Shaping a minibinder against a bacterial nucleotidyltransferase domain

The surface our binder covers has a strand at its centre, offering exposed backbone and hydrophobic side chains. Around it lie a patch of aspartates, an arginine-bearing helix, and another helix with neighbouring leucines. It belongs to a bacterial polymerase beta nucleotidyltransferase domain-containing protein.

Here is the target: MQNINLLPFSDDVVKKLDNLVSVIRSSVTDCCKIVLFGSYARAEYKASSDFDILVLTETVVPREIRGELYSFFEENNSDLVFYTTEAFNDSQALLVRRIKKEGVLLWKG

And here is the starting minibinder, 81 residues long: SEVMREIEELFSEIEEVIERLGREGISRRSYRRFKRAFFYAIEEAQEIAKDEEALKELLEALKRFLRFLKRLLAALIAANQ

Structure prediction before any mutation:
């Protein structure tokens, strides 16, 4: 998993990602990691591309909190998925394998 | 569990079909809605991970979702010819 400082993102993109991270952290108290994946992490994005964000937590995030974050992210051309660290580590899904390969660490607790 | 393993296999298939739908030109709104539904299913599986009967219900719902997505993909491919 790469550090965000290793990718050639513009200052505007970095500011947008920092804002998304801040909102997640203010809403999710047991957040372990926040990871960028998808087209931005692969450096294959276009102006119309969404930010794809993984939120790793120790326990399952309550549905009400997740719903509030989904609404905020939708308004900001972003999407997110929640995994507990245990579920993420144990998963055999292609999505998880792709994130482990291409993910960019945005924040770590 | 064996049900969770089957669910994980369906997650991979569903994601692949959704990405193919995107490449075949479904609307951005539809693509985002299908991705949201897929992520919701991932999160639900974690919430009910220890409830075997709930997992079986989720498995059947995912089979129906995959069947729907495959039908849509076939129709979109045909329309693009």

The binder's first helix lies against the leucines, while its second runs from the aspartates across the strand to the arginines. None of these binders has been made or assayed, so structures and outcomes alike are predictions. Each candidate carries substitutions in the binder and is compared with the running best from which it is made.

We begin with Arg32→Glu, on the second helix, where the arginine forms a salt bridge with the target's Asp50. This candidate ranks far worse, and the model cannot place it reliably on the target. Repulsion between the glutamate and the acidic patch is a plausible cause.

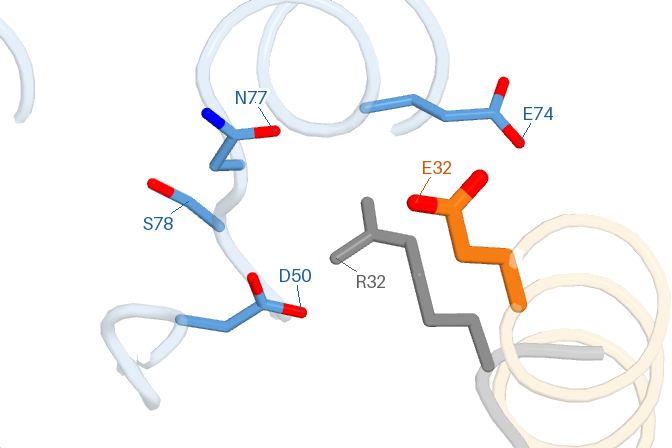
Arg32→Glu, with the old side chain in gray, the new one in orange, and target residues Asp50, Glu74, Asn77 and Ser78 in blue. The close-ups each come from a single predicted structure, whose polar contacts are dashed; the text follows the consensus of the predictions, so the two can differ.

Next comes Phe39→Tyr/Lys56→Arg. The phenylalanine rests on the target's strand at Asp79, Leu80 and Val81, while the lysine, on the third helix, has no lasting contact. Predicted affinity increases, and both substitutions are carried forward. Tyr39 keeps the strand contacts and also reaches target Leu95, though that contact comes and goes in later models. Arg56 finds no partner, so the tyrosine is the likelier contributor, but neither is tried alone.

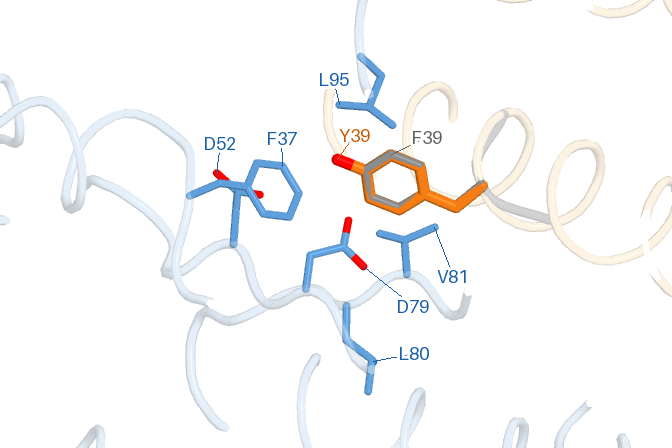
Phe39→Tyr among target residues Asp79, Leu80, Val81 and Leu95.

Glu13→Gln alters a first-helix residue that does not engage the target. The ranking is essentially unchanged, and Glu13 stays. The glutamine is equally unengaged, which probably explains the indifference.

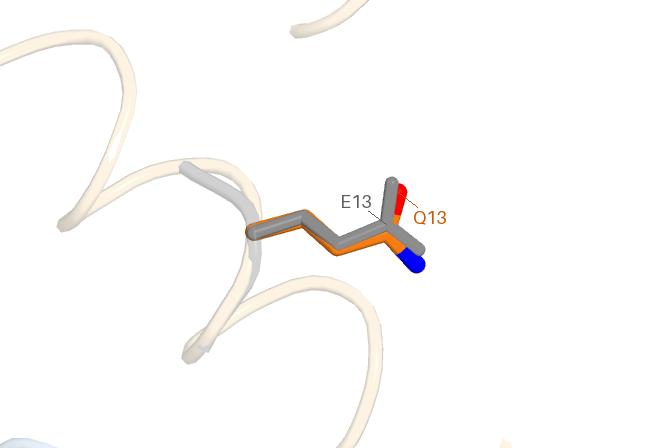
Glu13→Gln, with no target residue near enough to draw.

One turn along is Glu16→Leu. This glutamate touches target Leu94 in the starting model but has no consistent partner in the running best. The modelled interaction gets stronger, so we keep the substitution. Leu16 settles against Leu94, and a nonpolar side chain presumably covers that leucine at less cost than a charge, which must shed water.

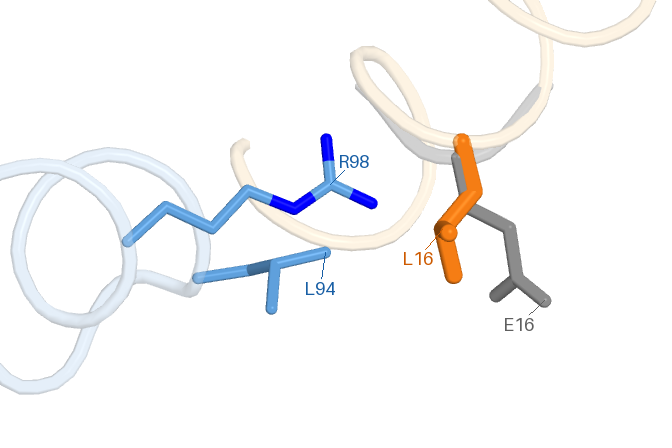
Glu16→Leu beside the target's Leu94 and Arg98.

Now consider Glu43→Phe, on the second helix. The glutamate pairs with target Arg66 and hydrogen-bonds to Tyr70 and the backbone of Phe82. Predicted affinity decreases. The ring lies against target Val60, Val61, Arg66 and Phe82, but the polar bonds are gone. Its bulk may be awkward among these polar groups.

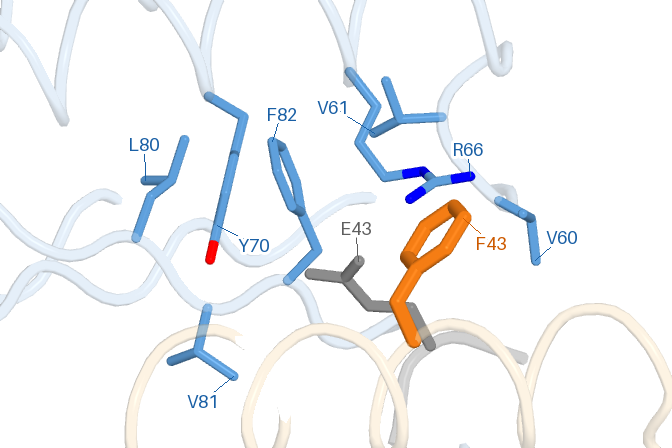
Glu43→Phe with target residues Val60, Val61, Arg66, Tyr70 and Phe82.

In Arg28→Met/Tyr39→Arg, the original arginine bridges to target Asp50 and hydrogen-bonds to Asn77, and the tyrosine covers Leu80 and Val81. The candidate is less likely to bind, by the model. Met28 has no stable partner, while Arg39 forms salt bridges with target Asp52 and Asp79. These apparently fail to repay what is lost, though we cannot divide the blame between the substitutions.

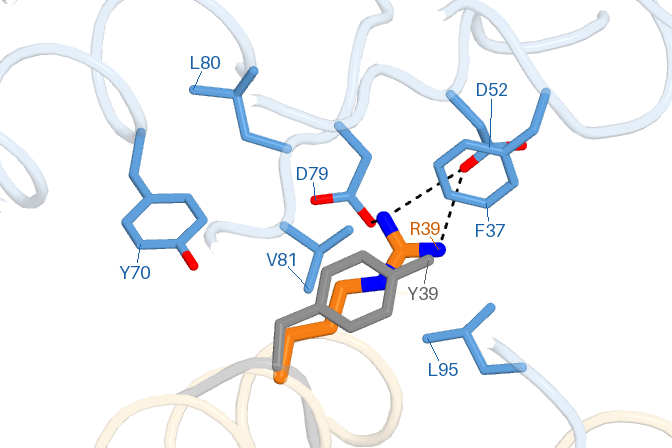
Tyr39→Arg with target residues Asp52, Asp79, Leu80 and Val81.

Arg36→Lys replaces a second-helix residue that leans on target Tyr70 and pairs with Glu74. The substitution is predicted to destabilize the complex. Lysine keeps the salt bridge but leaves Tyr70, suggesting that arginine's broad, flat tip supplies packing as well as charge.

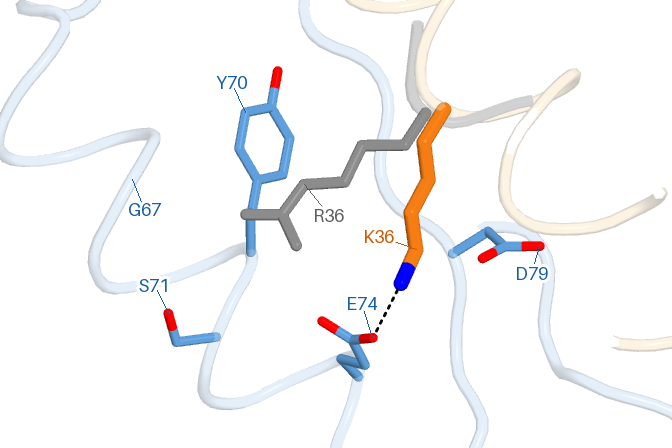
Arg36→Lys near the target's Tyr70, Glu74 and Asp79.

Back on the first helix, Phe11→Met changes a ring that only grazes target Ala93. The candidate ranks worse. Methionine makes no persistent contact, and the binder's Glu8 loses its hydrogen bond to the Ala93 backbone. Such small differences do not really explain the result.

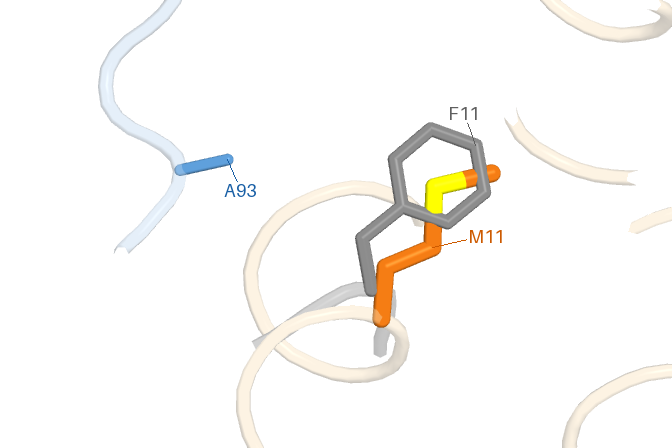
Phe11→Met next to the target's Ala93.

Tyr40→Asp concerns a second-helix ring that just brushes target Tyr70. Predicted affinity stays about level, and Tyr40 remains. Aspartate makes the same glancing contact, so the position seems peripheral.

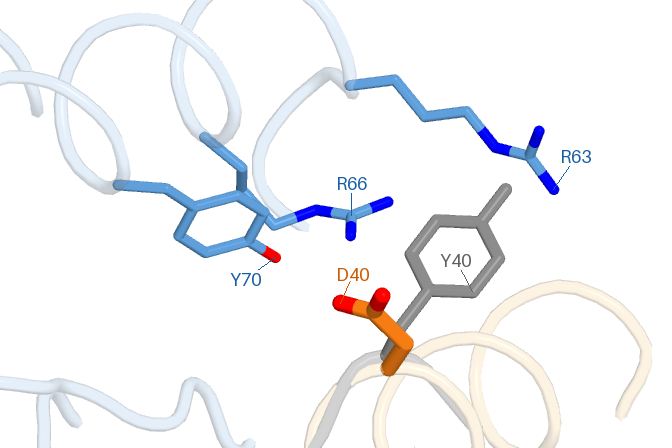
Tyr40→Asp with target residues Arg63, Arg66 and Tyr70.

With Arg32→Tyr we revisit the arginine that pairs with target Asp50, here also bonded to the backbone of Glu74. The modelled interaction gets much weaker. Tyrosine lies against Asp50 and Asp79 without offsetting their charge. Together with the glutamate result, this suggests that the patch needs a positive partner here.

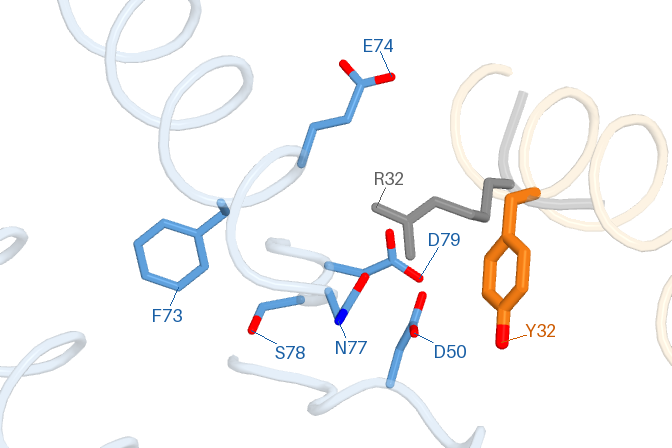
Arg32→Tyr among the target's Asp50, Glu74 and Asp79.

Glu43→Ser shortens the residue that bonds to target Arg66, Tyr70 and Phe82. It ranks about the same, and the running best stands. Serine still touches Arg66 and hydrogen-bonds to Tyr70, so the salt bridge appears dispensable. The binder's Tyr39 gains contacts with target Phe37, Asp52 and Leu95, but it does so with Phe43 too, so those alone cannot explain the tolerance.

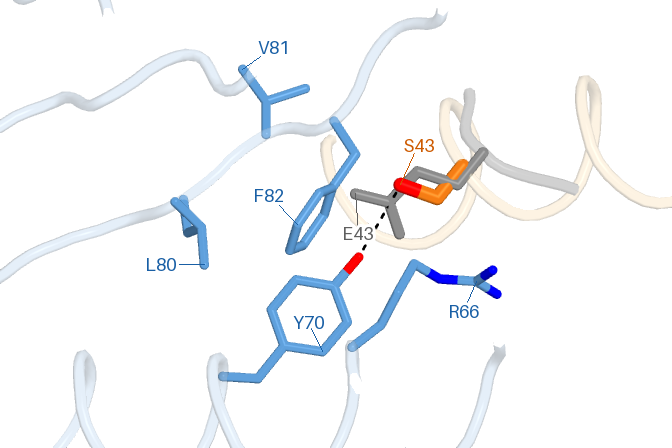
Glu43→Ser with target residues Arg66, Tyr70 and Phe82.

Next door is Ile42→Gln, where the isoleucine sits on the strand's Val81 and Tyr83. Predicted affinity decreases sharply. Glutamine hydrogen-bonds to target Tyr83 but gives up the packing, and the binder's Glu43 and Glu47 fit less closely against the target's arginines. A polar amide is probably a poor cover for this hydrophobic spot.

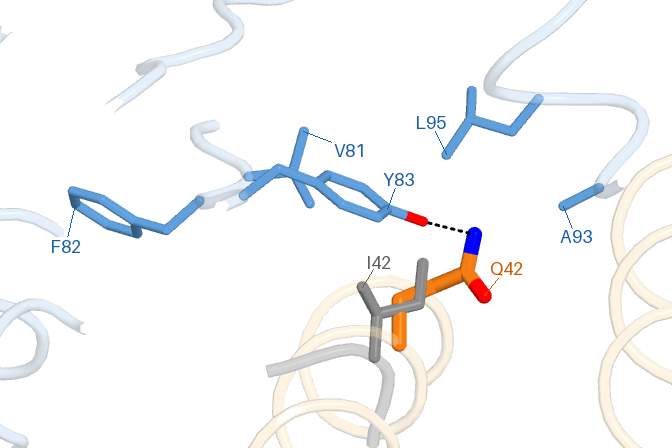
Ile42→Gln amid the target's Val81, Tyr83 and Leu95.

Glu8→Gln takes us to the first helix, where the glutamate hydrogen-bonds to a target loop, at Ser91 and the backbone of Gln92 and Ala93. By the model, this candidate is less likely to bind. Only the Ser91 bond survives, perhaps because backbone NH groups prefer a charged carboxylate to a neutral amide.

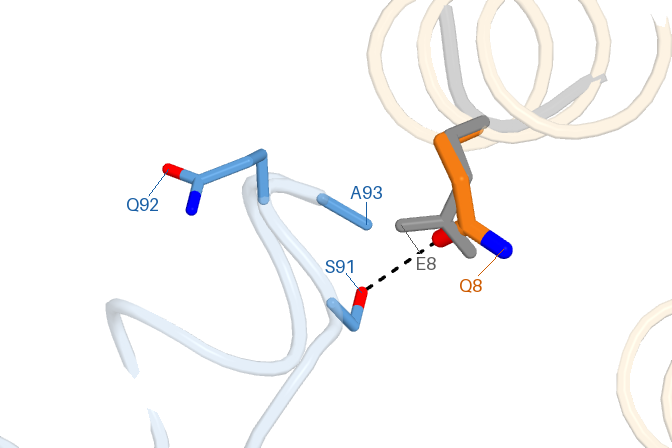
Glu8→Gln beside target residues Ser91, Gln92 and Ala93.

Now take Glu43→Tyr/Gln46→Phe. The glutamate engages target Arg66, Tyr70 and Phe82, while the glutamine bonds to the backbone of Phe82 and Thr84 and touches Tyr83 and Ala87. The pair ranks far worse, and no trustworthy bound arrangement emerges. The rings may crowd the strand and forfeit its backbone bonds, but their effects cannot be separated.

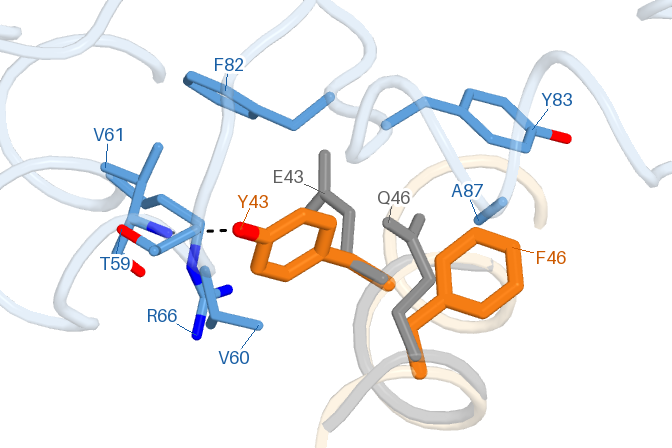
Glu43→Tyr/Gln46→Phe with the target's Arg66, Phe82, Tyr83 and Ala87.

Glu8→Asp shortens the side chain that holds the target loop from Ser91 to Ala93. The modelled interaction is about as strong as before, and Glu8 stays. Aspartate retains the bonds to Ser91 and Gln92 and rests against Ala93. Set beside glutamine, it suggests that charge matters more than length here.

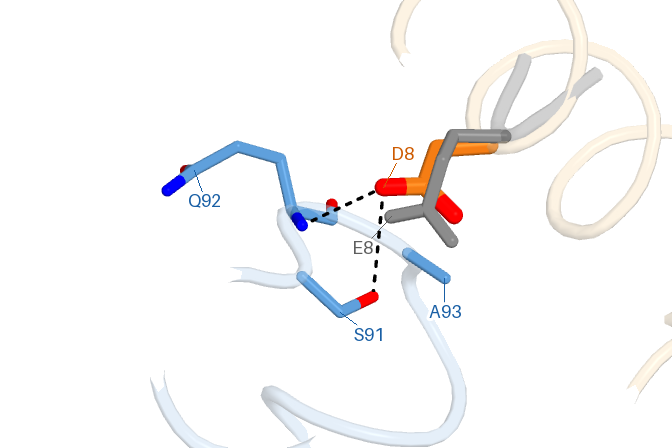
Glu8→Asp beside target residues Ser91, Gln92 and Ala93.

Glu43→Asp applies the same shortening opposite target Arg66, Tyr70 and Phe82. It is predicted to destabilize the complex greatly. Aspartate keeps its bonds to Arg66 and Tyr70 but loses Phe82, and the binder's Glu47 loses packing against target Val60 and Arg63. Since serine manages without Phe82, that loss is an insufficient explanation. Possibly a misplaced charge costs more than an absent one.

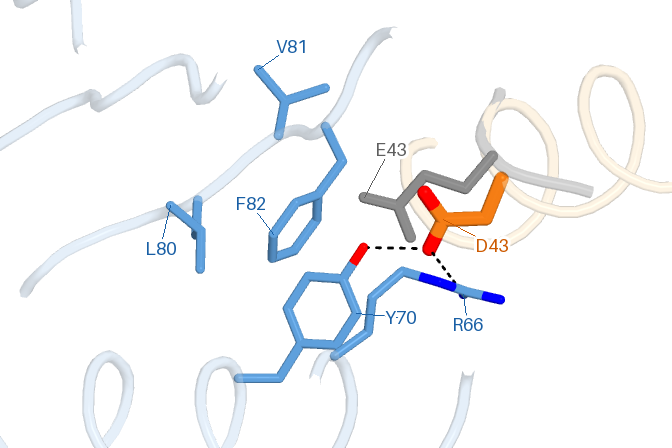
Glu43→Asp with the target's Arg66, Tyr70 and Phe82.

Glu15→Gln changes a first-helix residue that lies on target Leu95, bonds to its backbone and pairs with Arg98. Predicted affinity increases, and this becomes the running best. Glutamine preserves the Leu95 contacts and adds Leu94, while the binder's Glu19 takes over the bridge to Arg98. A neutral amide is probably easier to bury beside the leucines.

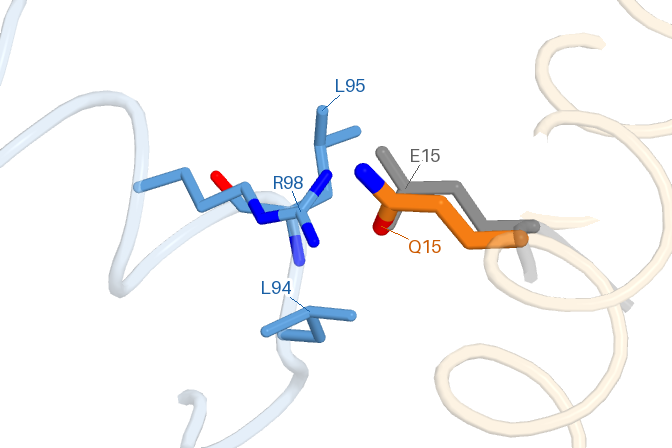
Glu15→Gln with target residues Leu94, Leu95 and Arg98.

Glu47→Arg reverses a second-helix charge that pairs with target Arg63 and Arg66. The ranking hardly moves, and Glu47 is retained. Arg47 touches target Val60 but sits near those positive charges. A new salt bridge from the binder's Glu44 to Arg63 may compensate.

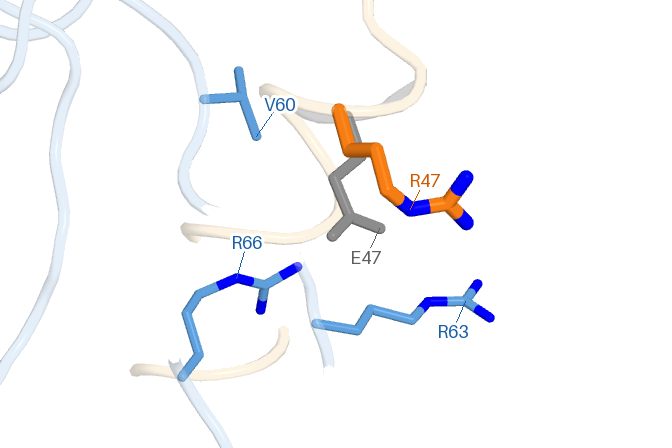
Glu47→Arg near the target's Val60, Arg63 and Arg66.

The best design overall carries Glu15→Gln/Glu16→Leu/Phe39→Tyr/Lys56→Arg. It ranks far better than the start, and its interface is modelled with confidence.

Here is its sequence: SEVMREIEELFSEIQLVIERLGREGISRRSYRRFKRAFYYAIEEAQEIAKDEEALRELLEALKRFLRFLKRLLAALIAANQ

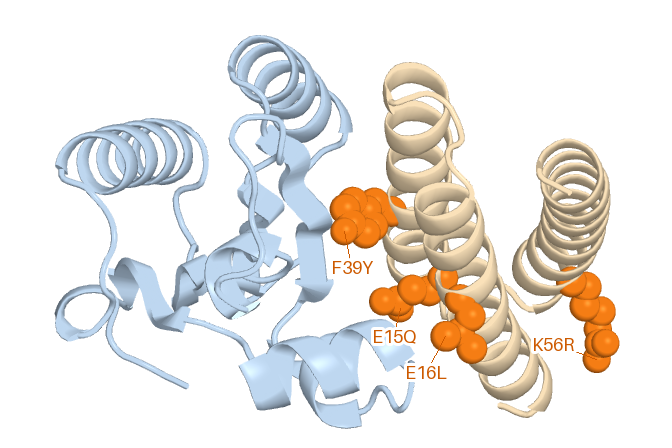
The final complex, with the target in pale blue, the binder in pale orange and the substituted side chains as orange spheres.

So what does this target want? At its acidic patch, the predictions favor positive side chains, above all the binder's Arg32, with arginine preferred to lysine at 36. Over the central strand they favor hydrophobic Ile42 and, less certainly, tyrosine at 39. Arg28 and the backbone-bonding Gln46 look worth keeping, although each is changed only alongside another residue. On the first helix, they favor a carboxylate at 8 for the target's loop, and neutral Gln15 and nonpolar Leu16 against its leucines. Phenylalanine is preferred to methionine at 11, for unclear reasons.

Binder position 43 accepts glutamate or serine, and positions 13, 40 and 47 tolerate the substitutions tried. What the predictions advise against is an acid or an aromatic ring in place of Arg32, a polar residue at 42, a neutral amide at 8, and aspartate or a bulky ring at 43.